Editing a nanobody against Enterocin A Immunity

The target is Enterocin A Immunity, a protein from unclassified Lachnospiraceae; the sequence used may be one domain of it.

Target sequence: MNKFKKDTLLPILYDLALDETTQEDERKIIIDAKNRLETGEDFLTTVSKLKGGLMIVSADHILTENVLKLYSELLRQYPKRDIFGLPGGFIV

The binder is a 112-residue nanobody, numbered sequentially rather than by an antibody scheme.

Starting design: EVQLVESGGGLVQAGGSLRLSCVASGIISDSNILAWYRQPPGNERDWVATIQGDLPVYADSVKGRFTVSRDNAKNTLYLQMNSLEPEDTATYYCWDANRDIWGQGTLVTVSS

This is the structural model for those sequences.
């Protein structure tokens, strides 16, 4: 149950970005998050943007297995209090 | 207001099987991300399995023994648990990741 930090999340993002099974819209979100971490953007801000991007993709289609595992764990570790108009606690 | 209610827990001997159910009071669709977690006595809540649509993912400790599934028409998430071990003893919780809501849990006790 170890919480993600920059040094544990960044390798996962690299692996998913290179994984041939990652769908194009998933890959774009993952590469954006990877680049933000590499350039020193605030970790929690990057996680929030990563969750938001994956939320949009997940509403459109079923995620790939490894992306689903990542996204589910991000939601559990970093529960959202923001309003994005998403299902899961707020009415749009 | 969506609520989740787990059922099907109980006492079972090692090697046995149980099927847990989680009924949602609201609509579940294929885009929903639903999960099972468990909390062994005196320990933190551990991930068991997640499902979106018909795509399941499992923790290594349960892979091959547990099967997560869903029936959207019944707004129900299932966990089929086979080859149970005493280490599987825990309170099992259903989680709707999109709504960030948890059920109240169902106790599974596996005796040796």
């Amino acid at each position: 149950m170890n919480k993600f930090k920059k040094d544990t999340l960044l390798p996962i993002l690299y692996d998913l970005a290179l994984d041939e099974t990652t769908q194009e819209d998933e890959r774009k979100i993952i590469i954006d998050a990877k680049n933000r971490l590499e350039t020193g953007e605030d970790f929690l801000t990057t996680v929030s943007k990563l969750k938001g991007g994956l939320m949009i993709v997940s509403a459109d289609h079923i995620l790939t297995e490894n992306v689903l595992k990542l996204y589910s764990e991000l939601l559990r570790q970093y529960p959202k209090r923001d309003i994005f108009g998403l299902p899961g606690g707020f009415i749009v | 207001e969506v609520q989740l209610v787990e059922s099907g827990g109980g006492l079972v001997q090692a090697g046995g099987s149980l099927r847990l159910s989680c009924v949602a009071s609201g609509i579940i669709s294929d885009s929903n991300i639903l999960a099972w977690y468990r909390q062994p006595p005196g320990n933190e809540r551990d991930w068991v399995a997640t499902i979106q649509g018909d795509l399941p993912v499992y923790a290594d400790s349960v892979k091959g023994r547990f099967t997560v599934s869903r029936d959207n028409a019944k707004n129900t998430l299932y966990l089929q648990m086979n080859s149970l071990e005493p280490e599987d003893t825990a309170t099992y919780y259903c989680w709707d990741a999109n709504r960030d809501i948890w059920g109240q849990g169902t106790l599974v006790t596996v005796s040796s």

The site covers two helical stretches of the target, S58 to D60 and E65 to R76, the loop from H61 to T64 between them, and P79 just beyond. None of these binders has been made or tested, and every structure and outcome here is computed.

Trial 1. The edits are Q52S, N98T and D100Q. Binder Q52, in CDR2, hydrogen bonds to the backbone of target S58 and L63 and rests against I62 and L68. In CDR3, N98 has no lasting contact and D100 grazes target P79 and G88. The variant ranks far worse than the start, with no reliable pose. Serine is probably too short to span the two backbone sites, though the other edits may contribute.

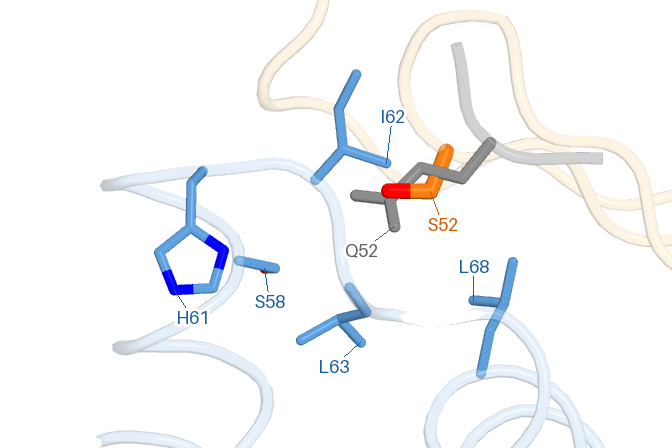
Q52S near target S58, I62, L63 and L68, with the old side chain gray, the new one orange and target residues blue. In every panel, a dashed line is a polar contact in that particular model; some don't hold up in repeat predictions, and the text doesn't count them.

Trial 2. I33T, D54N and V57H go in together. Binder I33, in CDR1, lies against target L68 and Y71, while in CDR2, D54 brushes I62 and V57 leans on E65. By the model, this design is much less likely to bind, and its placement is uncertain. Two nonpolar contact residues become more polar, which may weaken the packing.

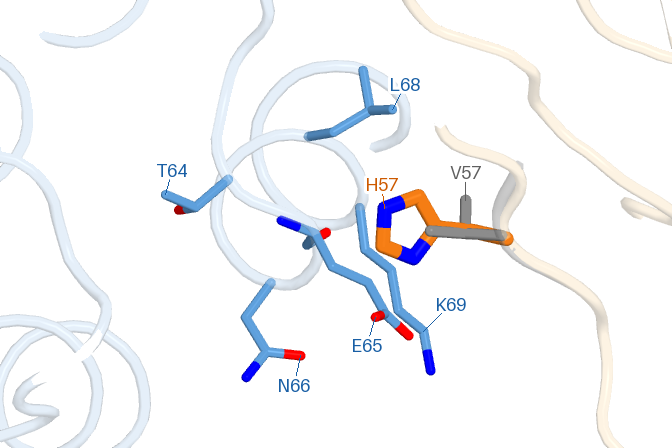
V57H overlaid on the earlier design's pose, near target E65, L68 and K69.

Trial 3. This trial combines G53D, L55A and D100N. Binder L55, in CDR2, fits against target I62, E65 and L68; G53 only skims I62, and D100 skims P79 and G88. The ranking falls steeply. D53 and A55 both touch I62, and N100 still grazes P79, but position 55 loses E65 and L68. New hydrogen bonds run from binder N32, Y37 and Q52 to the target's S58 backbone, E73 and H61 backbone, respectively. They apparently cannot make up for the missing leucine.

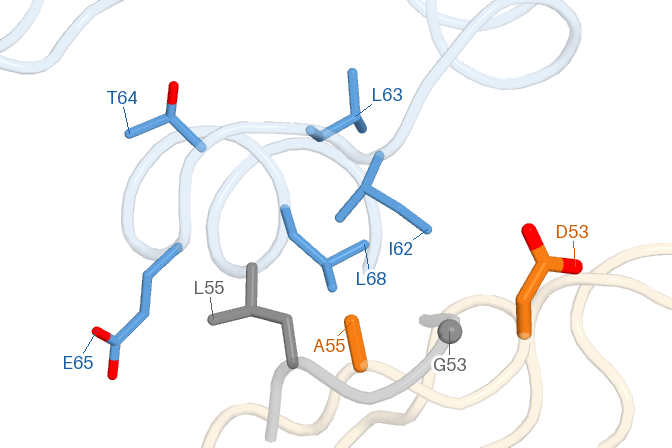
L55A and G53D near target I62, E65 and L68.

Trial 4. Next are Q52V, L55I and R99N. Binder Q52 holds the backbone of target S58 and L63, L55 covers I62, E65 and L68, and R99 makes no regular contact. The result ranks much worse, and the model finds no dependable pose. A valine side chain cannot hydrogen bond, and isoleucine branches closer to the backbone than leucine, so either could spoil the fit.

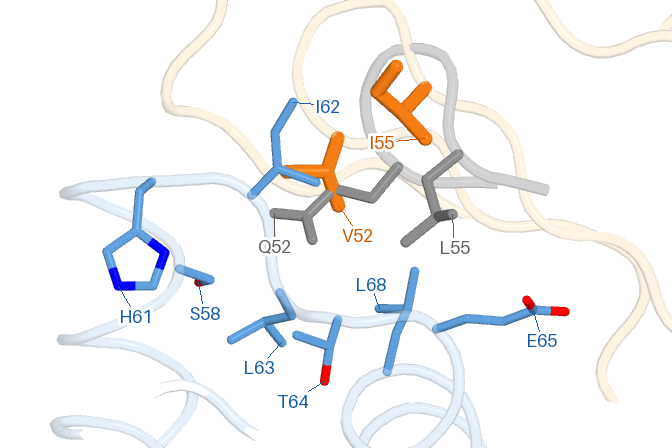
Q52V and L55I near target S58, I62, L63 and L68.

Trial 5. Q52S, G53R and D54G rewrite three consecutive CDR2 positions. Binder Q52 bonds to the target backbone, whereas G53 and D54 sit at the edge of target I62. Binding becomes far less likely by the model, and no clear pose emerges. The glutamine's hydrogen bonds are presumably lost, and moving a glycine may also reshape the loop.

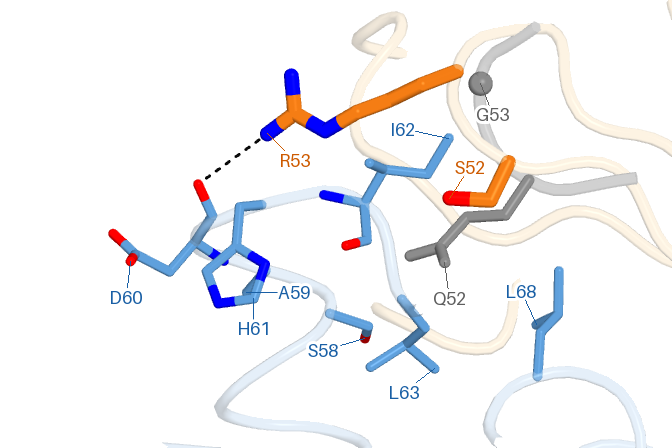
Q52S and G53R near target S58, H61, I62 and L63.

Trial 6. The edits are I51F, L55Q and N98T. Binder I51 hardly reaches target L68, L55 presses on I62, E65 and L68, and N98 has no steady partner. This variant ranks far below the start and has no trustworthy pose. A bulky ring at 51 may distort CDR2, or a polar amide at 55 may suit the hydrophobic patch less well.

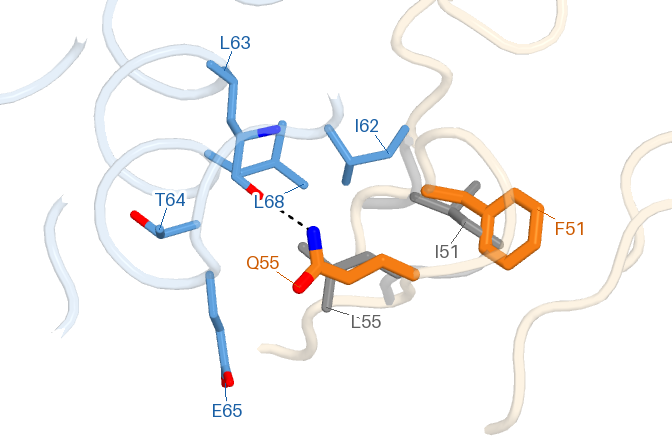
L55Q and I51F near target I62, E65 and L68.

Trial 7. S31Y, G53I and V57R each enlarge a side chain. Binder S31, in CDR1, lightly touches target S58 and A59, G53 grazes I62, and V57 rests on E65. The design ranks much worse, without a settled pose. Crowding is one possible cause. Another is charge, since arginine could pair with target E65 but would also lie near K69.

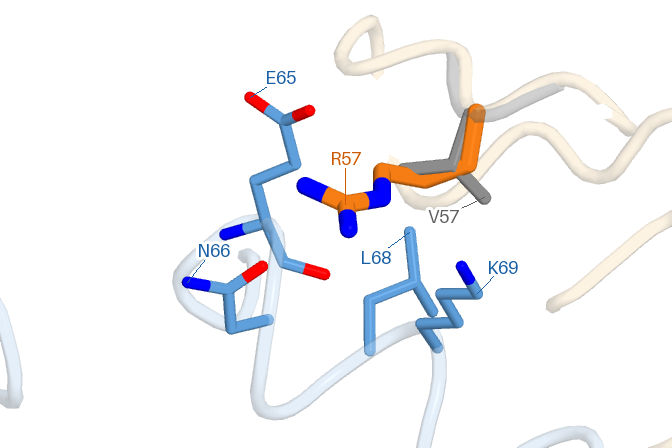
V57R overlaid on the earlier design's pose, near target E65, L68 and K69.

Trial 8. Here the edits are I33Y, G53D and R99Q. Binder I33 contacts target L68 and Y71, G53 just reaches I62, and R99 has no consistent contact. The model makes this variant far less likely to bind and cannot place it reliably. Tyrosine may be too large for position 33, though G53D is also suspect, having appeared in trial 3.

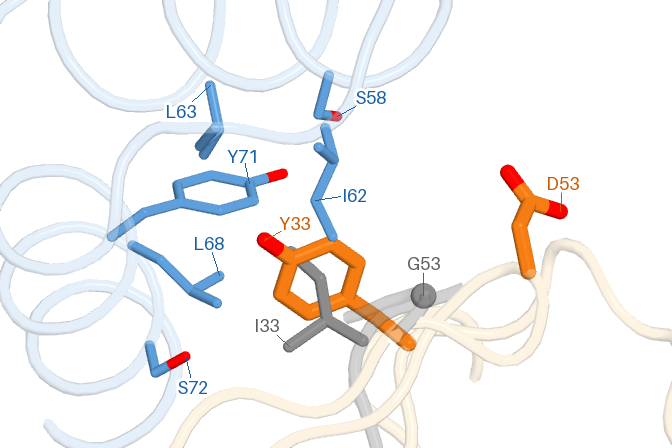
I33Y and G53D near target I62, L68 and Y71.

Trial 9. S31N is paired with P56G. Binder S31 grazes target S58 and A59, and P56, in CDR2, has no lasting contact. The pair ranks better than the start, and both edits carry forward into the best design so far. N31 rests on target A59 and hydrogen bonds to its backbone, which the longer amide side chain plausibly reaches better than serine. G56 makes no steady contact but could help by relaxing the loop, so the credit cannot be divided.

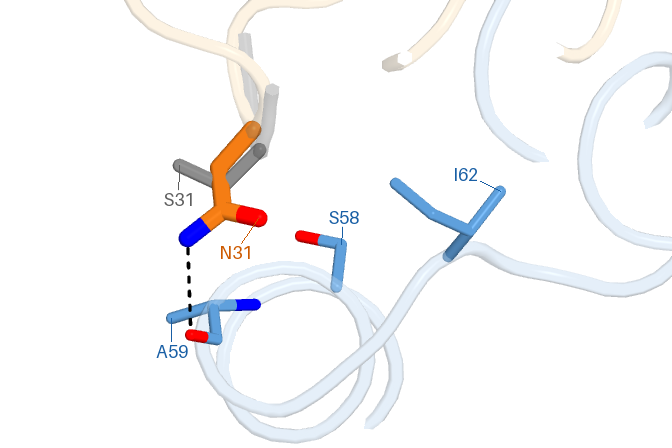
S31N near target S58, A59 and I62.

Trial 10. This trial makes I33L, Q52L and D100H. Binder I33 sits against target L68 and Y71, Q52 bonds to the S58 and L63 backbone, and D100 brushes P79. Compared with the best design so far, the variant ranks far worse, and its pose is unresolved. Leucine is near glutamine in size but has no amide, which suggests that filling the space at 52 is not enough, although I33L may also matter.

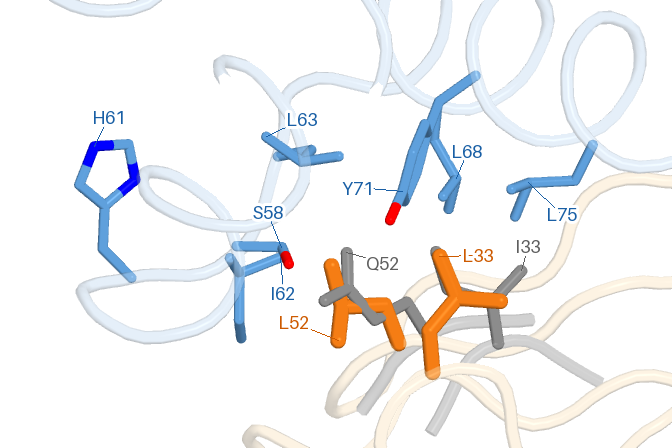
Q52L and I33L near target S58, L63, L68 and Y71.

Trial 11. The edits are L55A, V57T and A97D. Binder L55 meets target I62, E65 and L68, V57 now lies across E65, L68 and K69, and A97, in CDR3, skims L75. Binding is much less likely by the model. The pose shifts, leaving A55 only grazing L68 and T57 on K69. D97 packs and hydrogen bonds with target Y71 and forms a salt bridge with K80. Binder W47 gains target S72, while W95 loses R76. The new contacts seem a poor trade for the packing lost around L68.

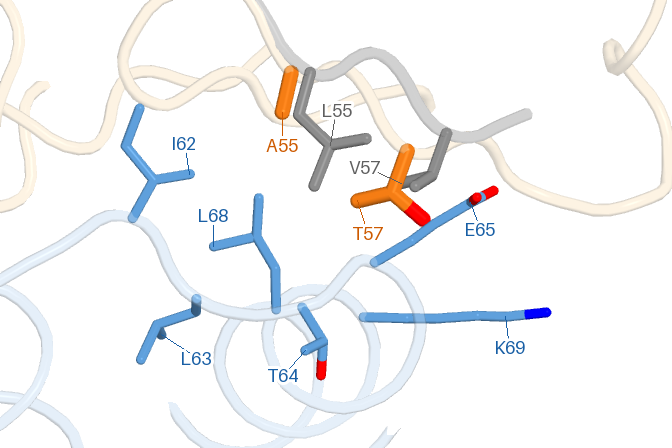
V57T and L55A near target I62, E65, L68 and K69.

Trial 12. L55Y and V57N replace two residues that share target E65 and L68, with L55 also reaching I62 and V57 reaching K69. The ranking drops sharply. In a shifted pose, Y55 keeps E65 and L68 but loses I62, and N57 moves to hydrogen bond with target S72. CDR1 picks up target S58, H61 and I62, but binder I33 and T50 leave L68, and Y37 leaves R76. The larger ring and the polar amide probably fit the original arrangement poorly.

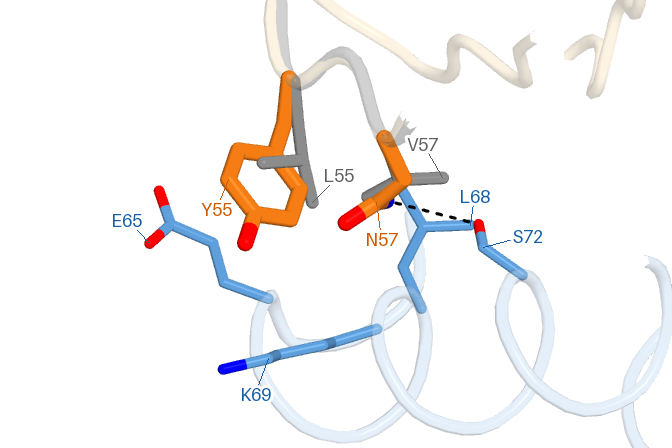
L55Y and V57N near target E65, L68, K69 and S72, with the old binder overlaid on the new pose.

Trial 13. S29R, N32D and V57I are tried together. Binder S29 and N32, in CDR1, have no steady contacts, and V57 touches target E65, L68 and K69. By the model, this design is more likely to bind, and it becomes the best design so far with all three edits kept. I57 meets the same three residues, and its extra carbon may fill the space more snugly. R29 and D32 stay off the target, so the contacts do not reveal which edit helps.

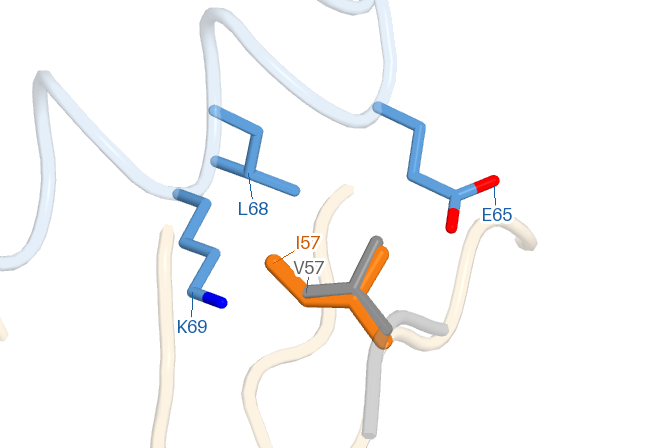
V57I near target E65, L68 and K69.

Trial 14. The edits are L55Q, I57V and W95R. Binder L55 and I57 together cover target I62, E65, L68 and K69, and W95, in CDR3, lies on L75 and R76. The variant ranks worse. Q55 keeps I62 and E65 and bonds to the L63 backbone, but both it and binder Q52 lose L68. V57 retains its contacts, and R95 holds L75, adding a backbone hydrogen bond, but gives up R76. Binder Y37 and W47 gain target S72, and R45 bonds through its backbone to R76. Extra polar contacts again appear not to repay lost packing.

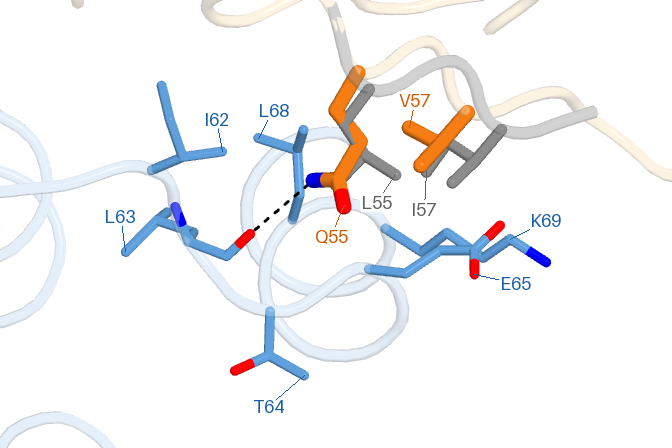
L55Q and I57V near target I62, L63, E65 and L68.

Trial 15. N31H accompanies Q52F. Binder N31 hydrogen bonds to the backbone of target A59, and Q52 to that of S58 and L63. The model finds binding far less likely. H31 merely brushes S58, and F52 packs against S58, I62, L63 and L68 without hydrogen bonding. Since position 52 remains well packed, the lost backbone bonds at the two positions are the likeliest cause.

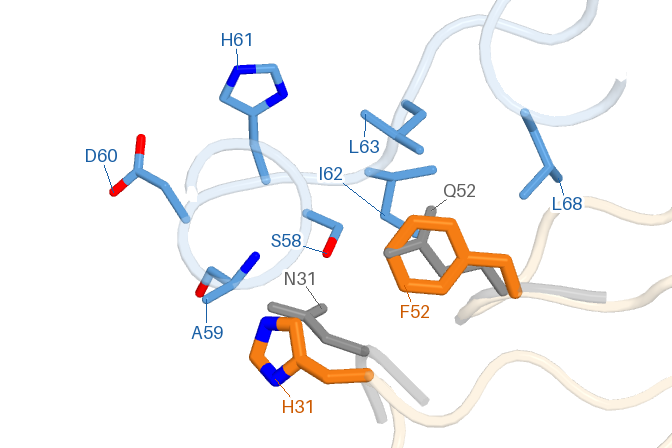
Q52F and N31H near target S58, A59, I62 and L63.

Trial 16. This trial combines Q52I, I57K and W95I. Binder Q52 bonds to the target backbone, I57 spans E65, L68 and K69, and W95 covers L75 and R76. The design ranks far worse and yields no credible pose. Removing the amide, putting a positive charge beside target K69 and shrinking the tryptophan could each contribute.

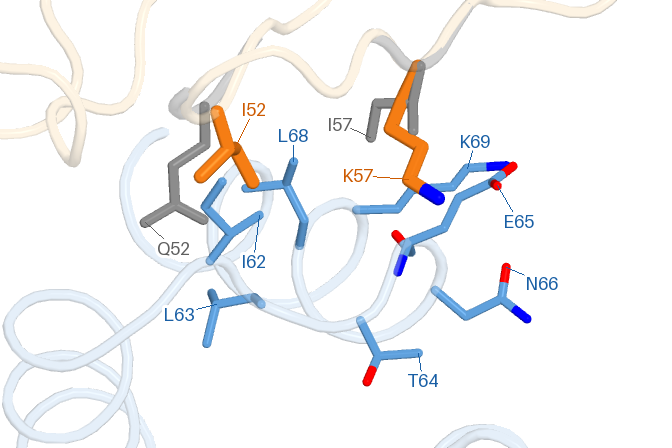
I57K and Q52I overlaid on the earlier design's pose, near target L63, E65, L68 and K69.

Trial 17. The edits are I33T, Q52E and D100N. Binder I33 rests on target L68 and Y71, Q52 links to the S58 and L63 backbone, and D100 grazes P79. A large fall in rank follows, and the pose is uncertain. Glutamate has glutamine's shape, but its charged side chain cannot donate hydrogen bonds to backbone carbonyls. That may explain the loss, as may the smaller, more polar T33.

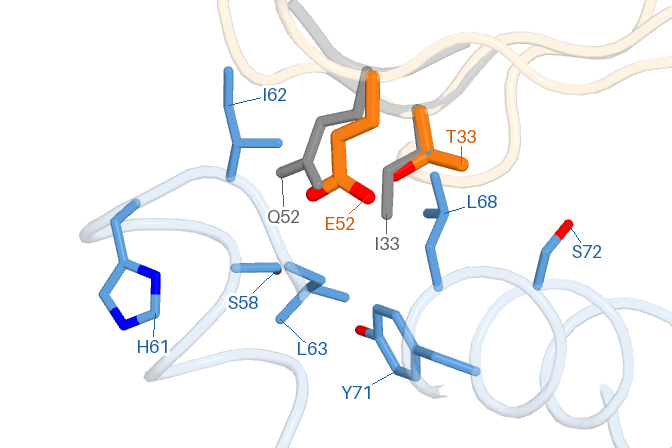
Q52E and I33T overlaid on the earlier design's pose, near target S58, L63, L68 and Y71.

Trial 18. T50V and L55F both alter CDR2. Binder T50 touches target L68, and L55 touches I62, E65 and L68. By the model, the variant is less likely to bind. V50 packs against L68 and S72, and F55 keeps all the leucine's partners, so the contacts do not explain the drop. The ring may fit less well, or the threonine hydroxyl, which bonded to target S72 in the starting design, may still be useful.

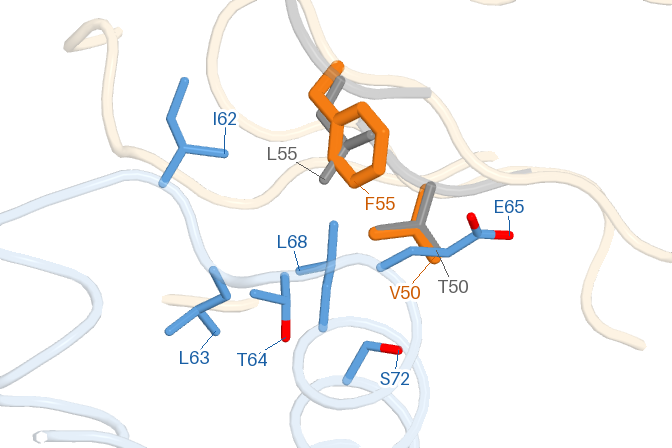
L55F and T50V near target I62, E65, L68 and S72.

The best design overall comes from trial 13 and carries S29R, S31N, N32D, P56G and V57I. It ranks far better than the start, and the model is confident in its interface.

Final design: EVQLVESGGGLVQAGGSLRLSCVASGIIRDNDILAWYRQPPGNERDWVATIQGDLGIYADSVKGRFTVSRDNAKNTLYLQMNSLEPEDTATYYCWDANRDIWGQGTLVTVSS

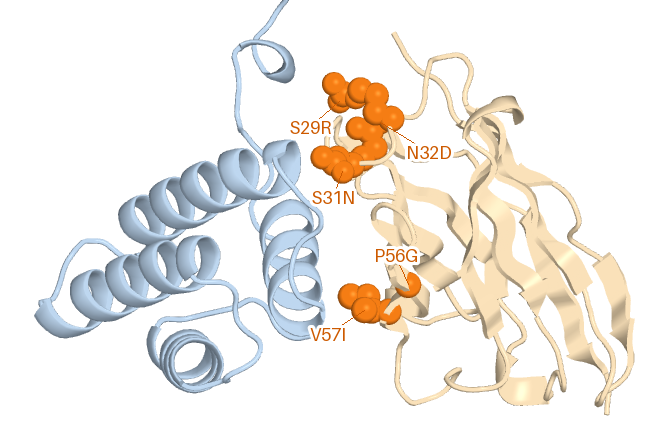
The final complex, with the target pale blue, the binder pale orange and side chains that differ from the start as orange spheres.

The predictions favor a binder that packs closely around target L68 and hydrogen bonds to the exposed backbone nearby. Binder I33, T50, Q52, L55 and I57 all meet L68, while W95 covers target L75 and R76 and framework Y37 also rests on R76. Amides suit the backbone sites, with glutamine at 52 for target S58 and L63 and asparagine at 31 for A59. Medium-sized aliphatic side chains suit the hydrophobic patch: isoleucine at 33, leucine at 55, and isoleucine or valine at 57.

The predictions argue against replacing Q52, changing the size or shape of residues 33 and 55, putting polar or charged residues at 57, and trading packing for extra polar contacts. Every variant that replaces G53 or W95 also ranks worse. Because each trial combines edits, these preferences are inferred from patterns, and none is established for a single residue.